# Designing a nanobody against small ubiquitin-related modifier

Target, eukaryotic small ubiquitin-related modifier (SUMO): MGDDDSAVNNNGSSPVNNQGEHIQVKVRSPDGAEVFFKIKRKTKLEKLMEVYCNRLGQSMEAVRFLYDGDRIHGDNTPEQLGIEDGDVIDAMVQQTGGSF

Starting nanobody, numbered sequentially rather than by an antibody scheme: QVQLQESGGGLVQAGGSLRLSCTTSGFTSDDYEGSWFRQAPGEEREFVGAIPDDEFIMYYADSVKGRFTISRDNAKNTFYLQMNSLKTEDTAVYYCAAGSIEGFGLGLSNTAAYWGQGTQVTVSS

None of these binders has been made or tested, so every structure and binding effect is a computed prediction.

## CDR2 against the target's strand and helix

Q: Binder F56 rests on target K40 and makes a backbone hydrogen bond to H22, while binder I57 sits among target F37, I39, K47 and L48. Binder E55 has no stable contact, and G105, in CDR3, grazes target V51 and N54. Does E55S/F56I/I57L/G105N make this binder stickier to the target?

A: No, it is predicted to be less sticky, and the starting design remains the incumbent, the best so far. The variant has no reliable docked position, and none of its four mutations can be singled out as the cause.

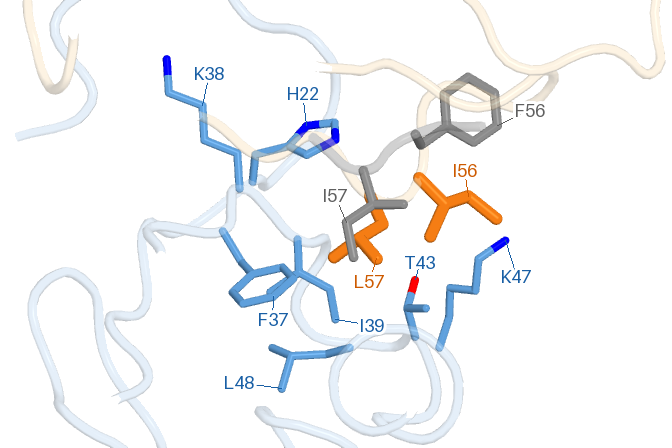
I57L and F56I, with old side chains in gray, new ones in orange and target residues, including H22, F37, I39 and L48, in blue. In every panel, a dashed line is a polar contact in that particular model; a bond that most other predictions lack is treated as absent in the text.

Q: Near binder F56 and I57 in CDR2, Y59 lies against target V35, F37 and V51. If the binder carried F56S/I57L/Y59W, would its binding get stronger?

A: Yes, predicted binding gets much stronger, and this variant becomes the incumbent. Binder S56 forms a backbone-to-backbone hydrogen bond with target K40 and touches T43. Binder L57 keeps isoleucine's partners, and W59 meets target F37, K47 and V51. The binder shifts, separating its D62 from target F36 and its L108 from target R55. Backbone pairing and a larger ring between strand and helix may both help, but their shares are unknown.

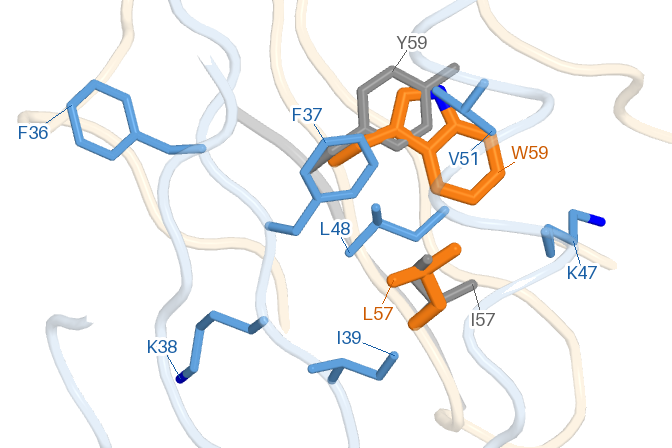
I57L and Y59W beside target F37, I39, K47, L48 and V51.

Q: Binder E55 now makes a backbone hydrogen bond to target H22. Does the E55R variant enhance binding?

A: No, it reduces predicted binding. The hydrogen bond survives, but the binder shifts, so its S56 leaves target T43 while its L106 reaches target N54. A positive charge may be unwelcome near target K40.

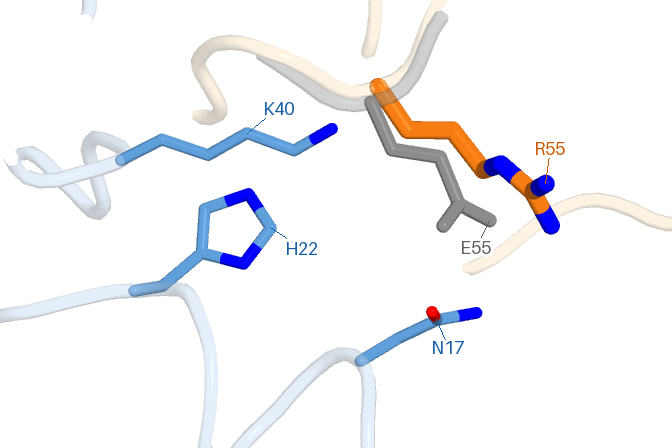
E55R with target N17, H22 and K40.

Q: Binder L57 occupies the pocket formed by target F37, I39, K47 and L48. Does the L57F variant gain or lose affinity?

A: It loses a great deal of predicted affinity, and no convincing complex emerges. A rigid aromatic ring probably does not fit a pocket that accepts leucine and isoleucine.

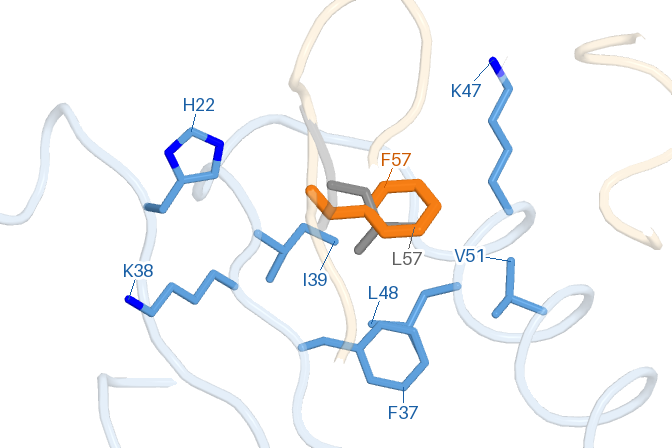
L57F among target F37, I39, K47 and L48.

## The CDR2 and CDR3 loops

Q: Binder D54 and E55 make backbone hydrogen bonds to target K40 and H22, respectively. Binder G103 and G105 only brush target N54. After D54N/E55H/G103P/G105A, does the binder bind more or less avidly?

A: Far less avidly, the prediction suggests, with no dependable placement on the target. Removing two negative charges near target K40 could be costly, as could restricting two flexible CDR3 positions.

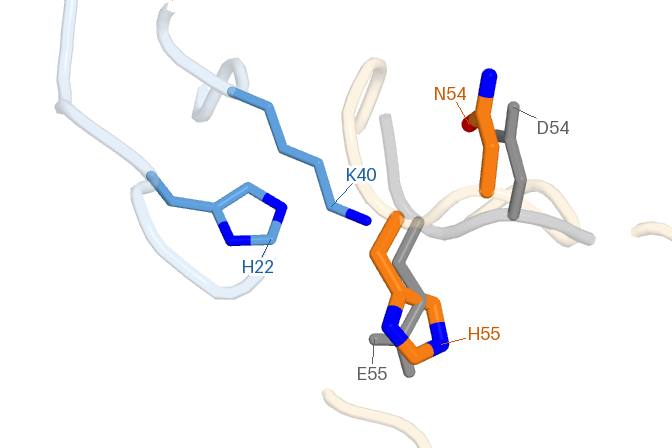
E55H and D54N, overlaid on the incumbent's pose, with target H22 and K40.

Q: Binder L57 still contacts target F37, I39 and L48, along with the positively charged K47. Does L57E make the binder stickier?

A: No, it is computed to be far less sticky, and its docking is uncertain. Burying a carboxylate among hydrophobic side chains likely costs more than the neighboring lysine could repay.

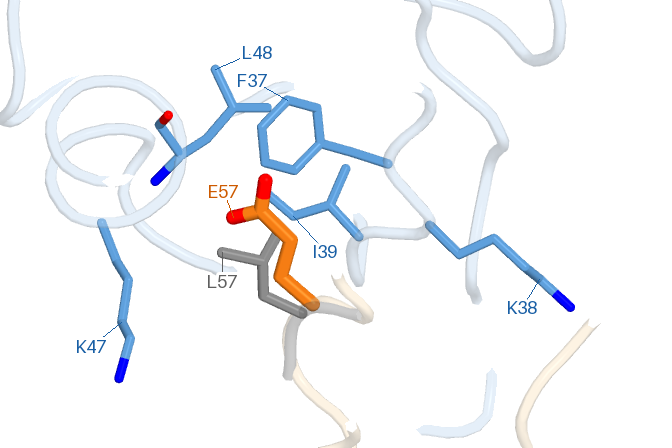
L57E, overlaid on the incumbent's pose, with target F37, I39, K47 and L48.

Q: Binder D54, E55 and F104 make backbone hydrogen bonds to target K40, H22 and N54, respectively, and binder G105 skims that same asparagine. If the binder carried D54Q/E55S/F104Y/G105S, would its binding get stronger?

A: No, it is expected to weaken sharply instead, with no trustworthy bound arrangement. Again both CDR2 acids and a CDR3 glycine disappear together, so either loop could be responsible.

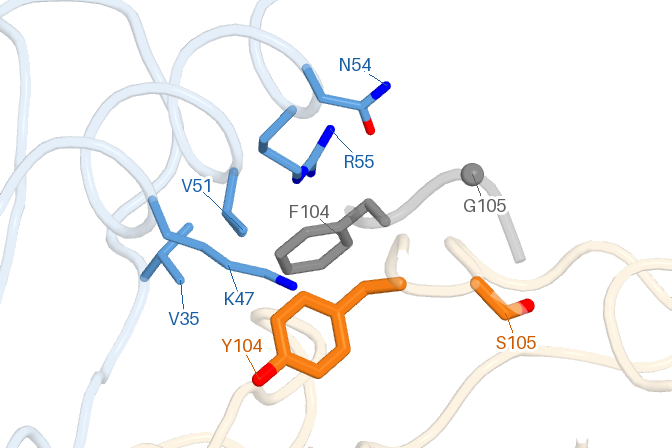
F104Y and G105S, overlaid on the incumbent's pose, with target K47, V51, N54 and R55.

Q: Consider binder D54 alone, with its backbone hydrogen bond to target K40. Does the D54A variant enhance binding?

A: No, it greatly reduces predicted binding and leaves the complex unresolved. The aspartate may shape CDR2 or attract target K40. Its loss could also account for the two earlier variants that replace it, although their other mutations may contribute.

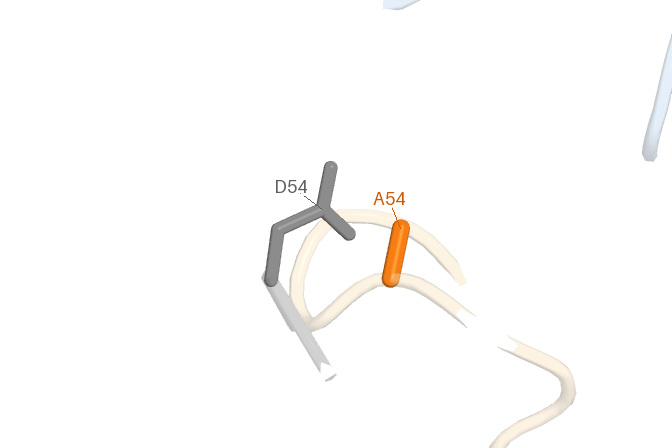
D54A, with no target residue near enough to draw.

## CDR3 and the binder surface around the target's helix

Q: Binder L106, in CDR3, has no consistent contact with the target. Does the L106F variant gain or lose affinity?

A: It gains predicted affinity and becomes the incumbent. Binder F106 lies against R55 on the target's helix. Aromatic rings pair well with arginine's flat, positively charged group, which plausibly explains the gain.

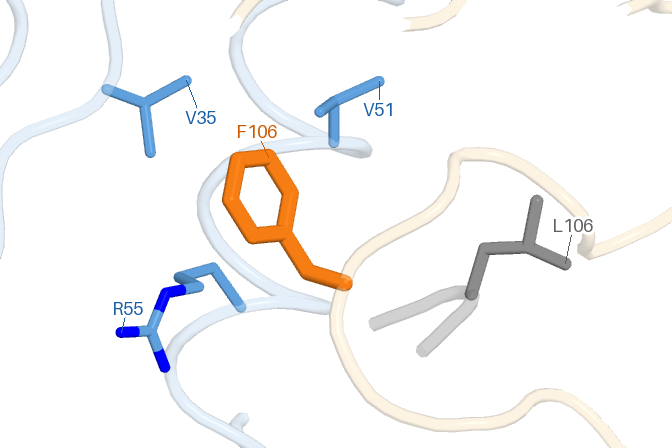
L106F with target V35, V51 and R55, the earlier binder overlaid on the variant's pose.

Q: Binder W59 now touches target F37 and V51, and binder E55 keeps its backbone bond to target H22. Binder D30 in CDR1 and G99 in CDR3 lack stable contacts. After D30N/E55G/W59Y/G99T, does the binder bind more or less avidly?

A: Much less avidly, by prediction. Binder G55 retains the backbone bond, Y59 touches target V35, F37 and V51, and the other two positions stay out of contact. The contacts do not explain so large a loss. Tyrosine may fill the space less well than tryptophan, or the other mutations may disturb the loops.

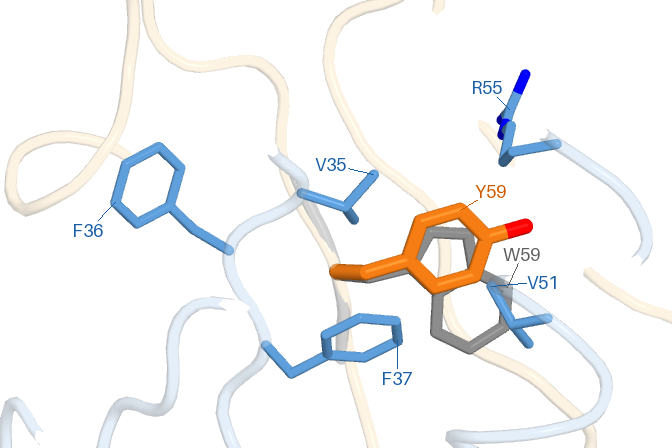
W59Y with target V35, F37, V51 and R55.

Q: Binder I101, S109, T111 and A112 all lie in CDR3 without steadily touching the target. Does I101G/S109E/T111G/A112Y make the binder stickier?

A: Yes, it is modelled as stickier, and all four mutations pass into the incumbent. None makes a lasting contact itself, but binder F47, in the framework, gains target R55, binder W59 gains target V35, and binder F106 gains target E50. The set may act indirectly, letting CDR3 and its neighbors settle against the target.

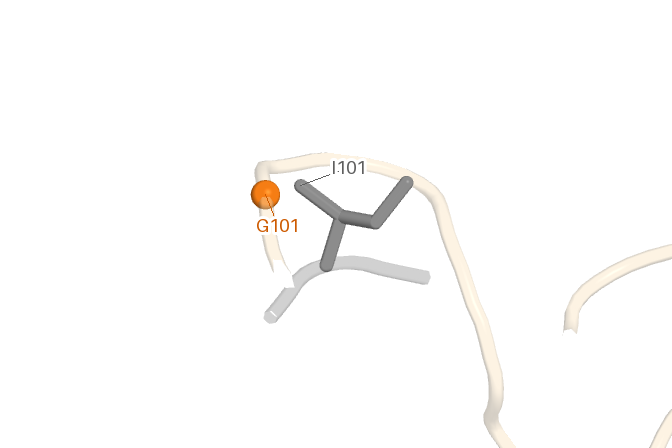
I101G, with no target residue within drawing distance.

Q: Binder L57 fills its usual pocket, and F106 covers target E50, V51 and N54. Binder F106 and G107 both make backbone hydrogen bonds to target R55. If the binder carried L57M/F106N/G107V, would its binding get stronger?

A: No, predicted binding weakens greatly. Binder M57 keeps the pocket contacts, but N106 only grazes target N54. Binder V107 touches target R55, which loses both hydrogen bonds and its contacts with binder F47 and L108. New links from binder W59 to target K47 and from binder G105 to target N54 do not compensate. Disruption around the arginine is a likely cause, though methionine may also contribute.

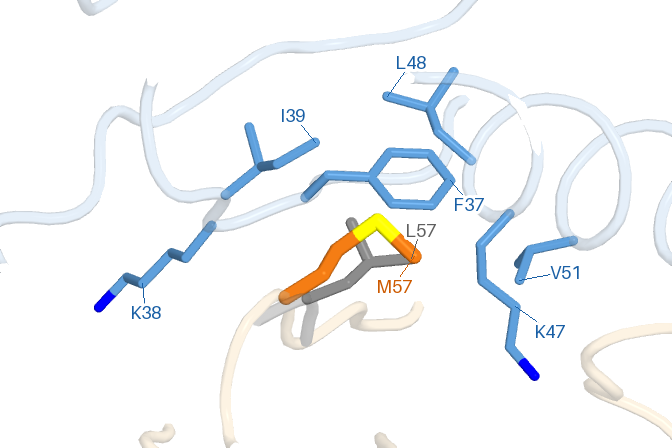
L57M among target F37, I39, K47 and L48.

Q: Binder G99 makes no regular contact with the target. Does the G99A variant enhance binding?

A: No, predicted binding is essentially unaltered, and the incumbent stays. Alanine also remains out of contact, so an added methyl group seems tolerated but has nothing to grip.

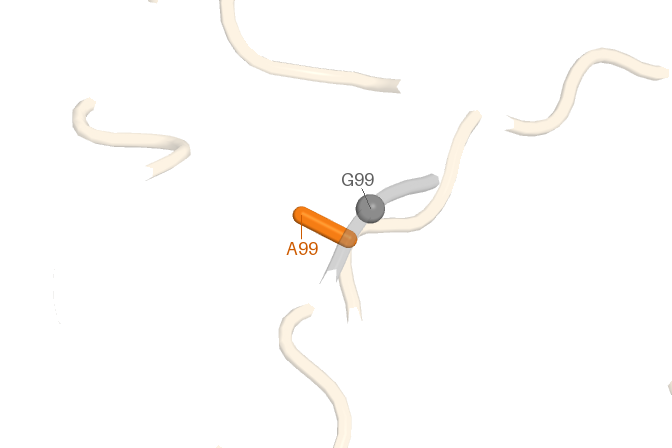
G99A, with no target residue close enough to show.

Q: Binder A113, late in CDR3, also lacks a stable target contact. Does the A113K variant gain or lose affinity?

A: Neither; computed affinity is about unchanged, and the mutation is not kept. The lysine finds no target partner and presumably faces solvent.

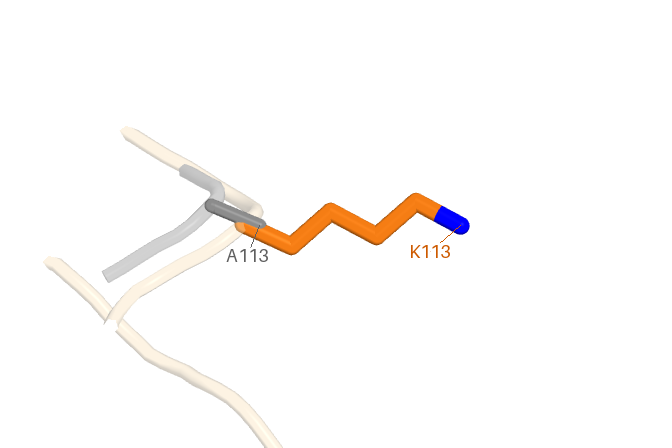
A113K, with no target residue in range.

## CDR2 and the pocket it covers

Q: Binder P52, in CDR2, has no persistent target contact. After P52G, does the binder bind more or less avidly?

A: More avidly, according to the prediction, and this variant becomes the incumbent. Binder G52 stays out of contact, but binder M58 gains packing against target K38. Releasing proline's backbone constraint may let the loop lie more closely along the target's strand.

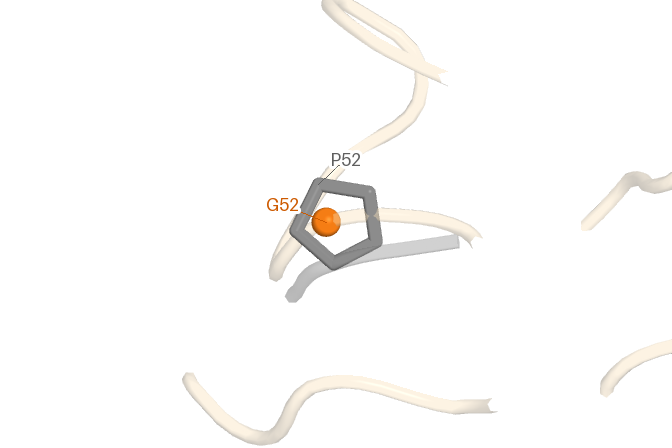
P52G, with no target residue near enough to appear.

Q: Binder L57 remains enclosed by target F37, I39, K47 and L48. Does L57Y make the binder stickier?

A: No, it is predicted to be far less sticky, with no credible docking. As with phenylalanine, the ring is probably too bulky, and tyrosine adds a hydroxyl that is costly to bury.

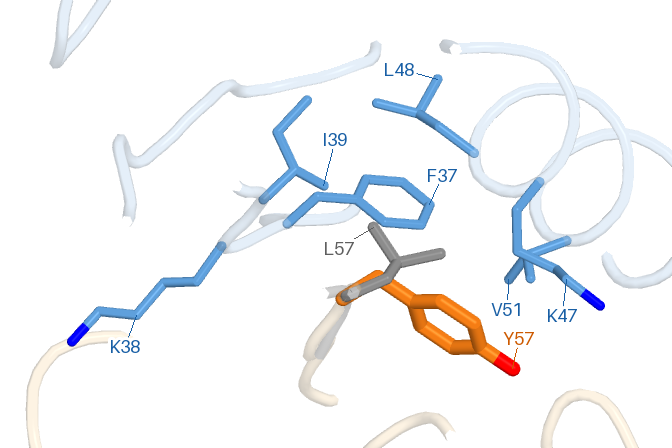
L57Y among target F37, I39, K47 and L48.

Q: Binder S56 pairs its backbone with that of target K40 and touches both K40 and T43. If the binder carried S56Q, would its binding get stronger?

A: No, it is expected to weaken instead. Glutamine keeps those contacts and adds a hydrogen bond to target T43, so the contacts do not explain the loss. Immobilizing a longer side chain may cost more than the bond returns.

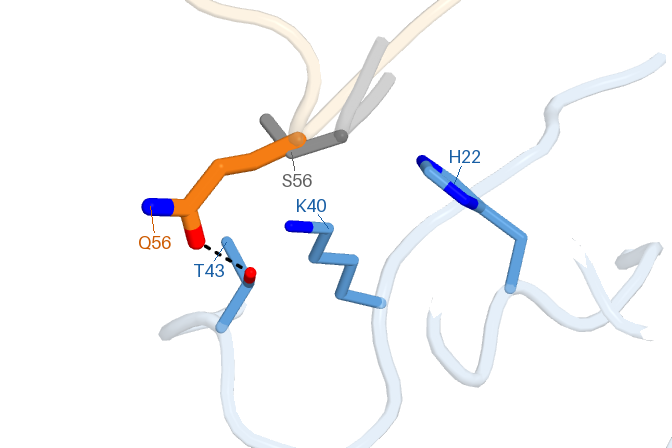
S56Q with target H22, K40 and T43.

## The interface as a whole

The best design carries P52G/F56S/I57L/Y59W/I101G/L106F/S109E/T111G/A112Y. It is predicted to bind far better than the starting nanobody, through a confidently modelled interface.

Its sequence: QVQLQESGGGLVQAGGSLRLSCTTSGFTSDDYEGSWFRQAPGEEREFVGAIGDDESLMWYADSVKGRFTISRDNAKNTFYLQMNSLKTEDTAVYYCAAGSGEGFGFGLENGYAYWGQGTQVTVSS

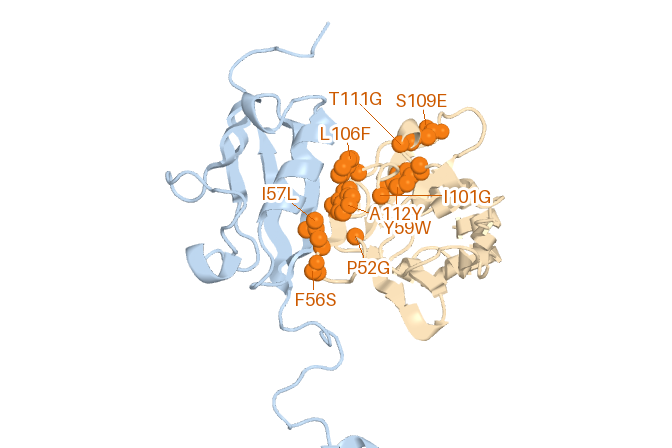
The whole final complex, with the target in pale blue, the binder in pale orange and side chains that differ from the start as orange spheres.

The predictions favor a binder that extends the target's sheet, pairing the backbones of binder S56, M58 and Y60 with target K40, K38 and F36. Binder position 57 calls for a branched aliphatic side chain such as leucine in the pocket of target F37, I39, K47 and L48. Tryptophan at binder position 59 covers target V35, F37 and V51, although no variant isolates its contribution. Nearby in the binder, the predictions prefer glycine at 52, aspartate at 54 and a small serine at 56.

On the target's helix, they favor an aromatic ring at binder position 106, with binder F47, G107 and L108 helping to surround target R55. They disfavor aromatic or acidic side chains at binder position 57, removal of the aspartate at 54, arginine at 55 and glutamine at 56.